Editing a minibinder against a carboxymuconolactone decarboxylase family protein

The starting design was a 74-residue minibinder with three helices, set against a mostly helical patch of a carboxymuconolactone decarboxylase family protein from Bryobacterales. The target sequence may represent just one domain of that protein.

Target: MQDTLPRWLAEFQKKQPEVWRAFEALGQACHESGPLDEKTRRLVKLGIAIALRQEGAVHSAVRNAVNSGITEAELYHAAILSITTIGWPGAYAAMTWIEEALERRGAGDIPEG

Starting design: GLSRRERRREVNRILRRYMRAFRRAIRFYGPGRRRRLERLVREQFELVRELVEEYFPDSDNPEQDVRELFDYLN

In silico complex, binder last:
Amino acid sequence: MQDTLPRWLAEFQKKQPEVWRAFEALGQACHESGPLDEKTRRLVKLGIAIALRQEGAVHSAVRNAVNSGITEAELYHAAILSITTIGWPGAYAAMTWIEEALERRGAGDIPEG
Amino acid sequence: GLSRRERRREVNRILRRYMRAFRRAIRFYGPGRRRRLERLVREQFELVRELVEEYFPDSDNPEQDVRELFDYLN
């Protein structure tokens, strides 16, 4: 096991499993306890996913946002806002991933067992 | 290696792809706002074309050149 990560993550998880569990509970509390309403939280989470440049995160954030009533125009506006922060390559990817997530919903419902 | 014409063509392909996605992203806006936004993006893309030729004239990786320039512009 390595003694130094930039964020101390590996040491934290290994030596402090109960603190790790409390970290997860803090994540839930961060999501639920503040003054931002659900639609605002969903747009903030979408913006974070876009900035991470992770396809799966953006797909998941889009699904959650649409389920909370976020419109297509609002989804794309989040990607447009990213142009001057993460640049065109990242914003283009975000626009593409948003379109893909919307097309999958429009083509048919995802079966849930 | 890429020729100058091939590099220019590759940069144009990348920027056209960005513009196409942008047009879809703003399709819900009124026509005046869409026209203004597209003009601003076109002006930025013309600058990017000029800068790529000026700073990376012999590059064999236009995609990376475009990424680097946009990092500077942000």

All structures and binding effects described here were computed, and would need confirming by experiment.

The binder's first helix lay across the target's Tyr76, Ile80, Ile83, Tyr92 and Met95, and the loop after it reached Glu72 and Ala73. Side chains from all three binder helices gathered around the target's Trp88. Each variant was made from the best design so far, called the baseline, and compared with it.

The first variant put arginine in place of the binder's Phe28, a loop residue resting against the target's Glu72 and Ala73. This was predicted to impair binding. The arginine formed a salt bridge with Glu72, but that apparently did not repay the loss of the ring's packing.

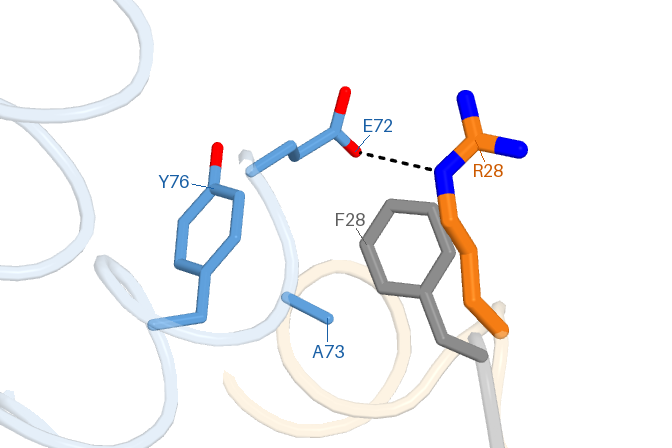
Arginine in place of Phe28 beside Glu72, Ala73 and Tyr76, with the old side chain gray, the new one orange and the target's residues blue. Each close-up shows one of several predicted models, with close polar atoms joined by dashes; the description keeps to bonds found in a majority of the models.

Next came lysine in place of Arg67, which sat on the binder's third helix, touching the target's Pro89 and close to its positively charged Arg53. The edit was predicted to be harmless but no help, and was not kept. A few contacts shifted elsewhere, but lysine still touched Pro89 and still held a like charge near Arg53, which may explain why little changed.

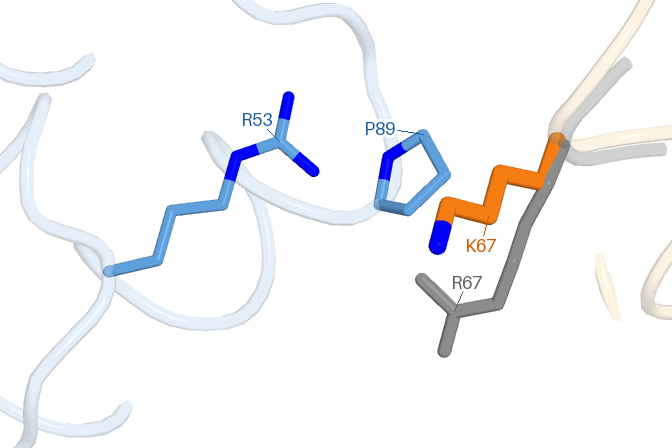
Lysine in place of Arg67, with the target's Arg53 and Pro89.

On the binder's second helix, Gln44 made a hydrogen bond to the target's Trp88. With isoleucine in place of Gln44, the predicted effect was negative. The variant could not be placed reliably on the target. Isoleucine's side chain cannot form hydrogen bonds, a plausible cause.

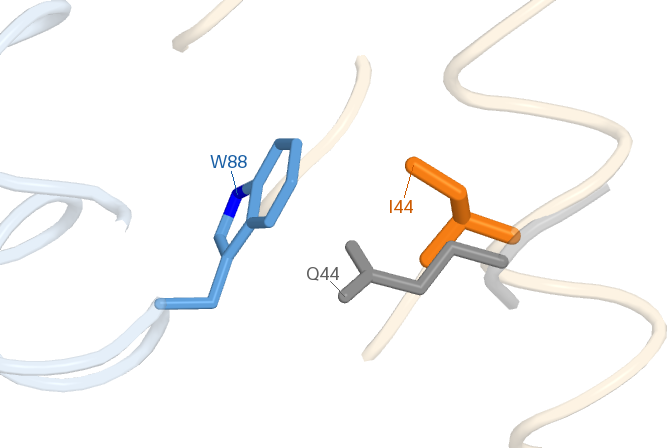
Isoleucine in place of Gln44, next to the target's Trp88.

One variant combined alanine in place of Val41, a second-helix residue touching the target's Trp88, with glutamate in place of Arg67, the neighbor of the target's Arg53 and Pro89. The modelled interface improved, and both edits entered the baseline. Ala41 still reached Trp88, while Glu67 stayed against Pro89 and formed a salt bridge with Arg53. In the binder's loop, Phe28 gained contact with the target's Tyr76, and Tyr29 with its Ile80. Turning repulsion into attraction is an appealing explanation, but neither edit was tested alone, so the credit could not be divided.

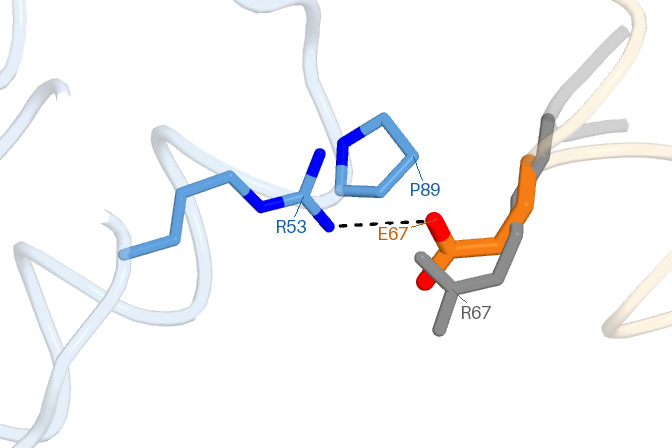
Glutamate in place of Arg67, with the target's Arg53 and Pro89.

Valine in place of Tyr29 altered the binder loop residue that now leaned on the target's Ile80. It was expected to hurt binding. Valine, probably too short, made no lasting contact with the target, and the binder's Ala25 also lost touch with Ile80.

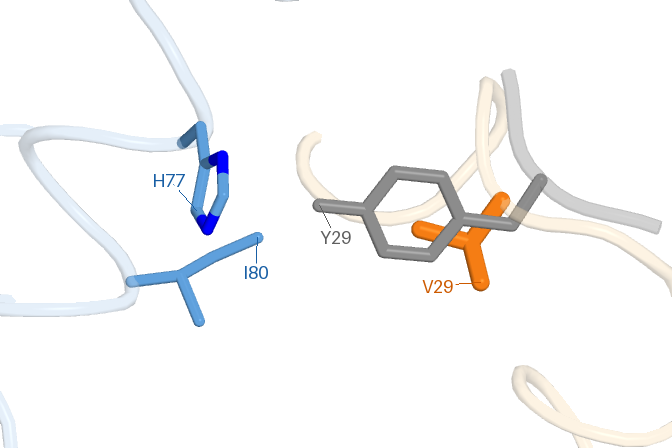
Valine in place of Tyr29, near the target's His77 and Ile80.

The binder's Phe45 pressed against the target's Trp88 from the second helix. Asparagine in place of Phe45 was predicted to be very harmful, and no dependable binding arrangement emerged. A small polar amide was presumably a poor substitute for a broad nonpolar ring beside tryptophan.

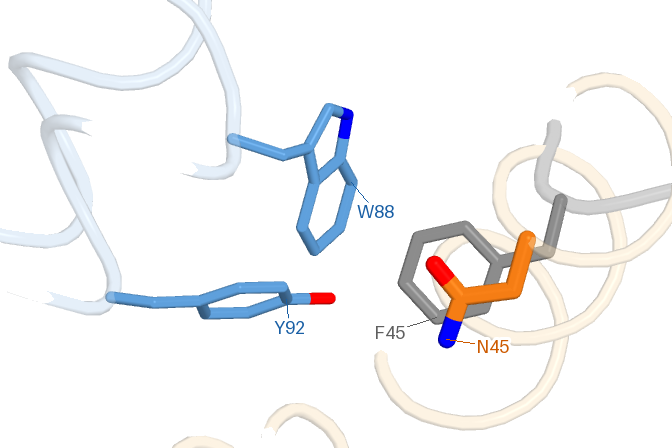
Asparagine in place of Phe45, with the target's Trp88 and Tyr92.

From the binder's first helix, Tyr18 touched the target's Trp88, Pro89 and Tyr92. With alanine in place of Tyr18, the modelled interface deteriorated sharply. The binder's position became uncertain, suggesting that a ring spanning those residues had helped anchor it.

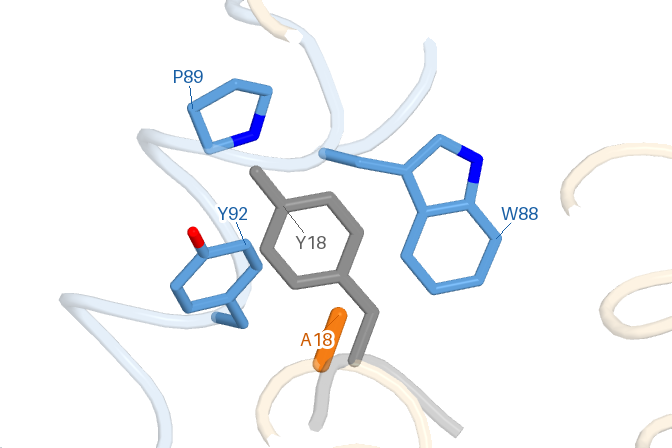
Alanine in place of Tyr18, facing the target's Trp88, Pro89 and Tyr92.

Arginine in place of the same Tyr18 was then paired with histidine in place of Phe28, which lay along the target's Glu72, Ala73 and Tyr76. The predicted effect was strongly negative, with no trustworthy placement of the binder. Both edits made packing residues more polar, and either or both could have been responsible.

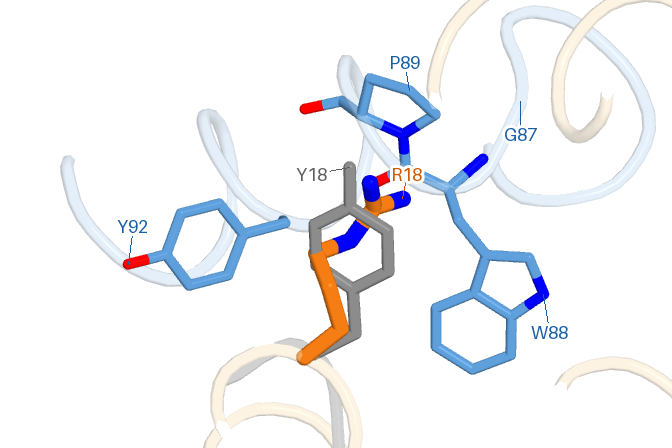
Arginine in place of Tyr18, with the variant laid onto the baseline's pose, by the target's Gly87, Trp88, Pro89 and Tyr92.

Tryptophan in place of Tyr29 brought a larger ring to the binder's loop, where tyrosine met the target's Ile80. The edit was predicted to impair binding. Tryptophan kept the Ile80 contact and added the target's His77, so the contacts did not explain the result.

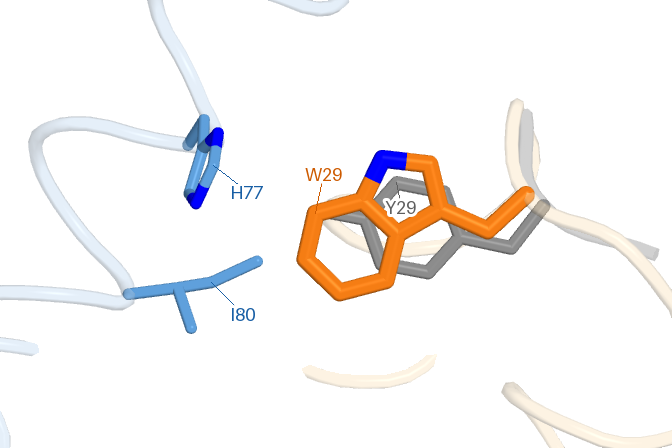
Tryptophan in place of Tyr29, with the target's His77 and Ile80.

Another pairing put isoleucine in place of Phe28, the ring against the target's Glu72, Ala73 and Tyr76, and histidine in place of Asn74, the binder's terminal residue, which touched the target's Thr85. Together they were expected to hurt binding badly. The model left the binder's location unsettled, and the two effects could not be separated.

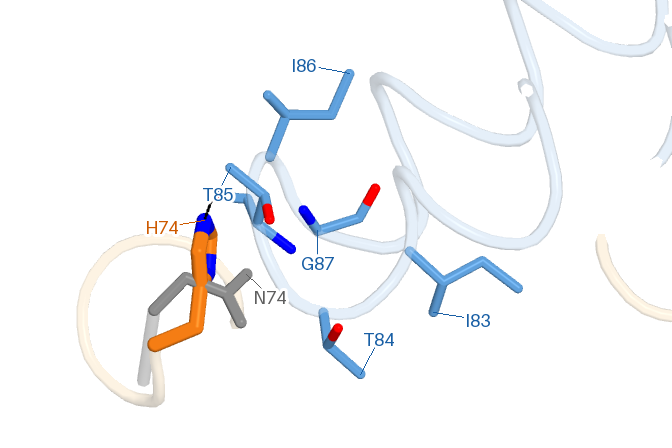
Histidine in place of Asn74, beside the target's stretch from Ile83 to Gly87.

Valine in place of Asn74 changed that neighbor of the target's Thr85 on its own. This was predicted to improve binding, and it joined the baseline. Valine touched the target's Thr84 as well as Thr85. Its compact, nonpolar branch may have suited the methyl groups of those threonines.

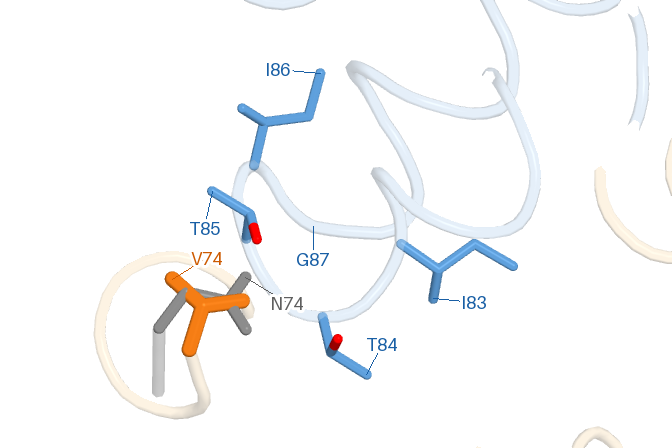
Valine in place of Asn74, beside the target's stretch from Ile83 to Gly87.

Methionine in place of Tyr18 offered a flexible nonpolar chain where the binder's ring had met the target's Trp88, Pro89 and Tyr92. The modelled interface deteriorated. Methionine retained only Tyr92, and the binder's Val74 lost the target's Thr84. The setback was smaller than with alanine, suggesting that nonpolar bulk did part of the ring's job.

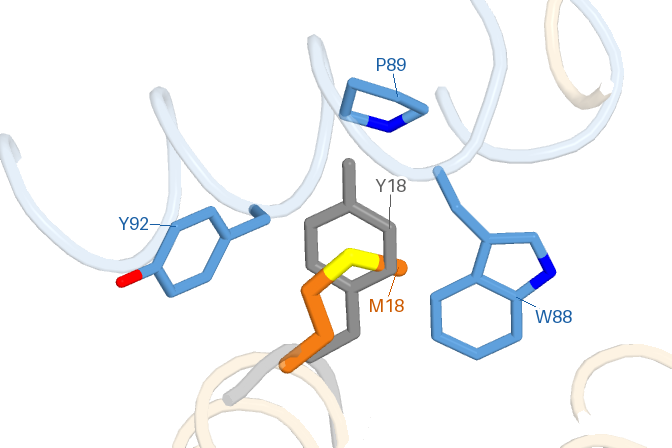
Methionine in place of Tyr18, facing the target's Trp88, Pro89 and Tyr92.

Isoleucine in place of Tyr18 came together with tryptophan in place of Ala25, a first-helix residue tucked against the target's Tyr76, Ile80 and Met95. The pair was predicted to be highly harmful and gave no reliable model of the complex. Losing the ring at 18, crowding the space at 25, or both might have been the cause.

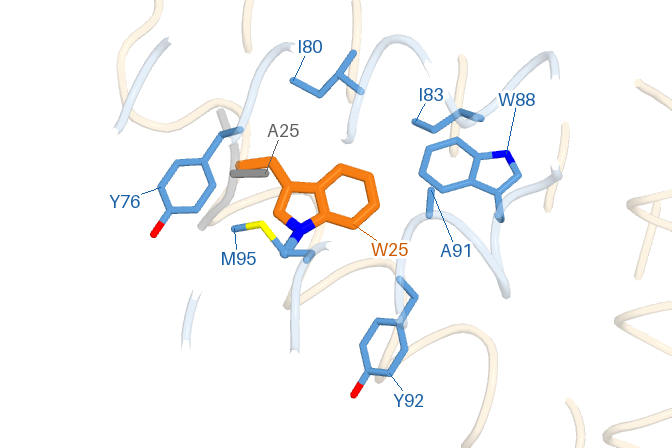
Tryptophan in place of Ala25, among target residues including Tyr76, Ile80, Trp88 and Met95.

The binder's Phe22, also on the first helix, contacted the target's Ile83 and Trp88. For glutamine in place of Phe22, the predicted effect was large and negative. Glutamine held only Trp88, and the binder's Phe28 and Tyr29 lost the target's Tyr76 and Ile80, respectively. A polar amide probably fitted this greasy pocket poorly.

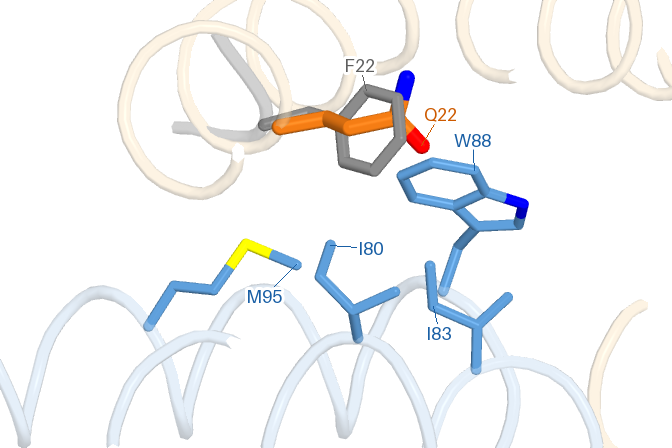
Glutamine in place of Phe22, with the target's Ile80, Ile83, Trp88 and Met95.

Threonine in place of Phe22 put a shorter side chain in the same pocket. It was expected to hurt, though less than glutamine. Threonine only grazed the target's Ile80, Trp88 and Met95, and the same loop contacts disappeared. Both results suggested that the pocket needed a large nonpolar group, and that the loop's seating depended on it.

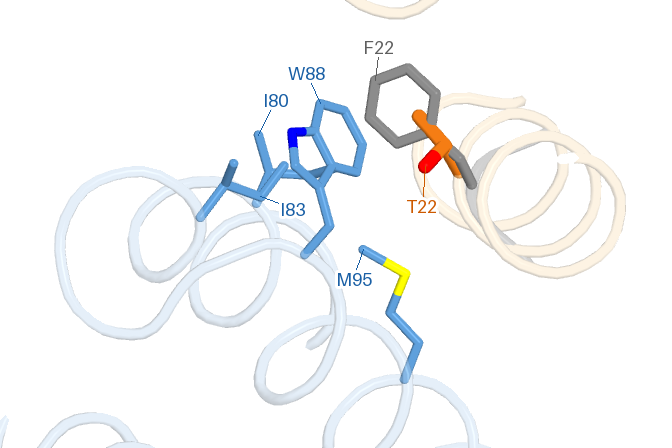
Threonine in place of Phe22, with the target's Ile80, Ile83, Trp88 and Met95.

Leucine in place of Ala21 enlarged a first-helix binder residue lying against the target's Tyr92 and Met95. This was predicted to impair binding severely. Leucine kept both contacts and even reached the target's Thr96. Crowding between closely set helices is a possible reason, though the contacts alone did not show it.

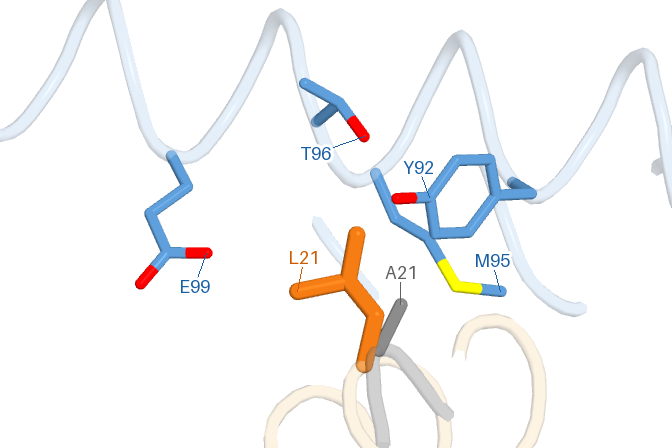
Leucine in place of Ala21, with the target's Tyr92, Met95, Thr96 and Glu99.

Val48, on the binder's second helix, had no persistent contact with the target. Alanine in place of Val48 was predicted to be helpful and was carried into the baseline. Alanine made no such contact either, so any benefit was probably indirect, perhaps through its preference for helices or a change in the binder's own packing.

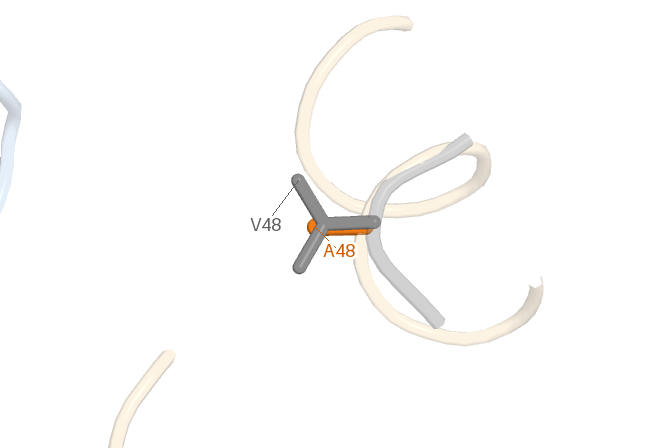
Alanine in place of Val48, with no target residue close enough to be drawn.

In the binder's loop, Arg27 formed a salt bridge with the target's Glu72. Tryptophan in place of Arg27 had a negative predicted effect. The ring found no stable partner on the target, so the charge pair seems to have been given up for nothing.

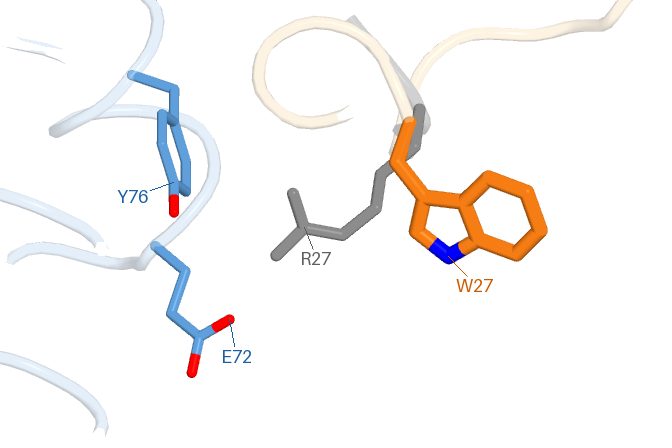
Tryptophan in place of Arg27, near the target's Glu72 and Tyr76.

Lysine in place of Ala41 put a long, charged side chain where the binder's second helix touched the target's Trp88. The modelled interface deteriorated greatly, and the binder no longer had a well-defined position. Valine and alanine had both been accommodated here, so lysine's length or charge was the likely problem.

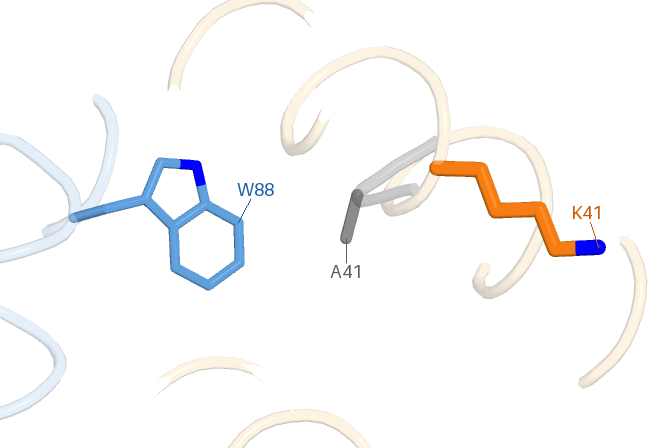
Lysine in place of Ala41, with the variant laid onto the baseline's pose, next to the target's Trp88.

The best design overall carried alanine in place of both Val41 and Val48, glutamate in place of Arg67 and valine in place of Asn74. It was predicted to bind far better than the starting design, with a confidently modelled interface in which the binder's Asp71 also formed a salt bridge with the target's Arg53.

Final design: GLSRRERRREVNRILRRYMRAFRRAIRFYGPGRRRRLERLAREQFELARELVEEYFPDSDNPEQDVEELFDYLV

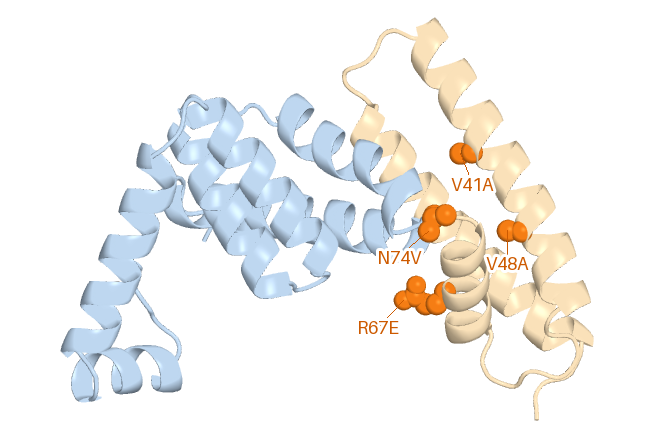
The whole final complex, with the target pale blue, the binder pale orange and the side chains that differ from the start as orange spheres.

For this target, the predictions favored a binder that surrounded Trp88 and its neighbors with aromatic rings at binder positions 18, 22 and 45, alongside a hydrogen-bonding glutamine at 44 and a small nonpolar residue at 41. They favored alanine at 21, facing the target's Tyr92 and Met95, and at 48, away from the interface. In the loop, Phe28 and Tyr29 outperformed their replacements, while the binder's terminal position suited valine against the target's Thr84 and Thr85.

Around the edge, the favored design matched charges, with its Arg27 against the target's Glu72 and acidic residues facing the target's Arg53, although Glu67 was only ever introduced with a second edit. The predictions argued against shrinking the central rings or making them polar, adding bulk at binder position 21, and putting a long charged chain at 41. They also warned against trusting extra contacts, since leucine at 21 and tryptophan at 29 each touched more of the target and were still expected to hurt.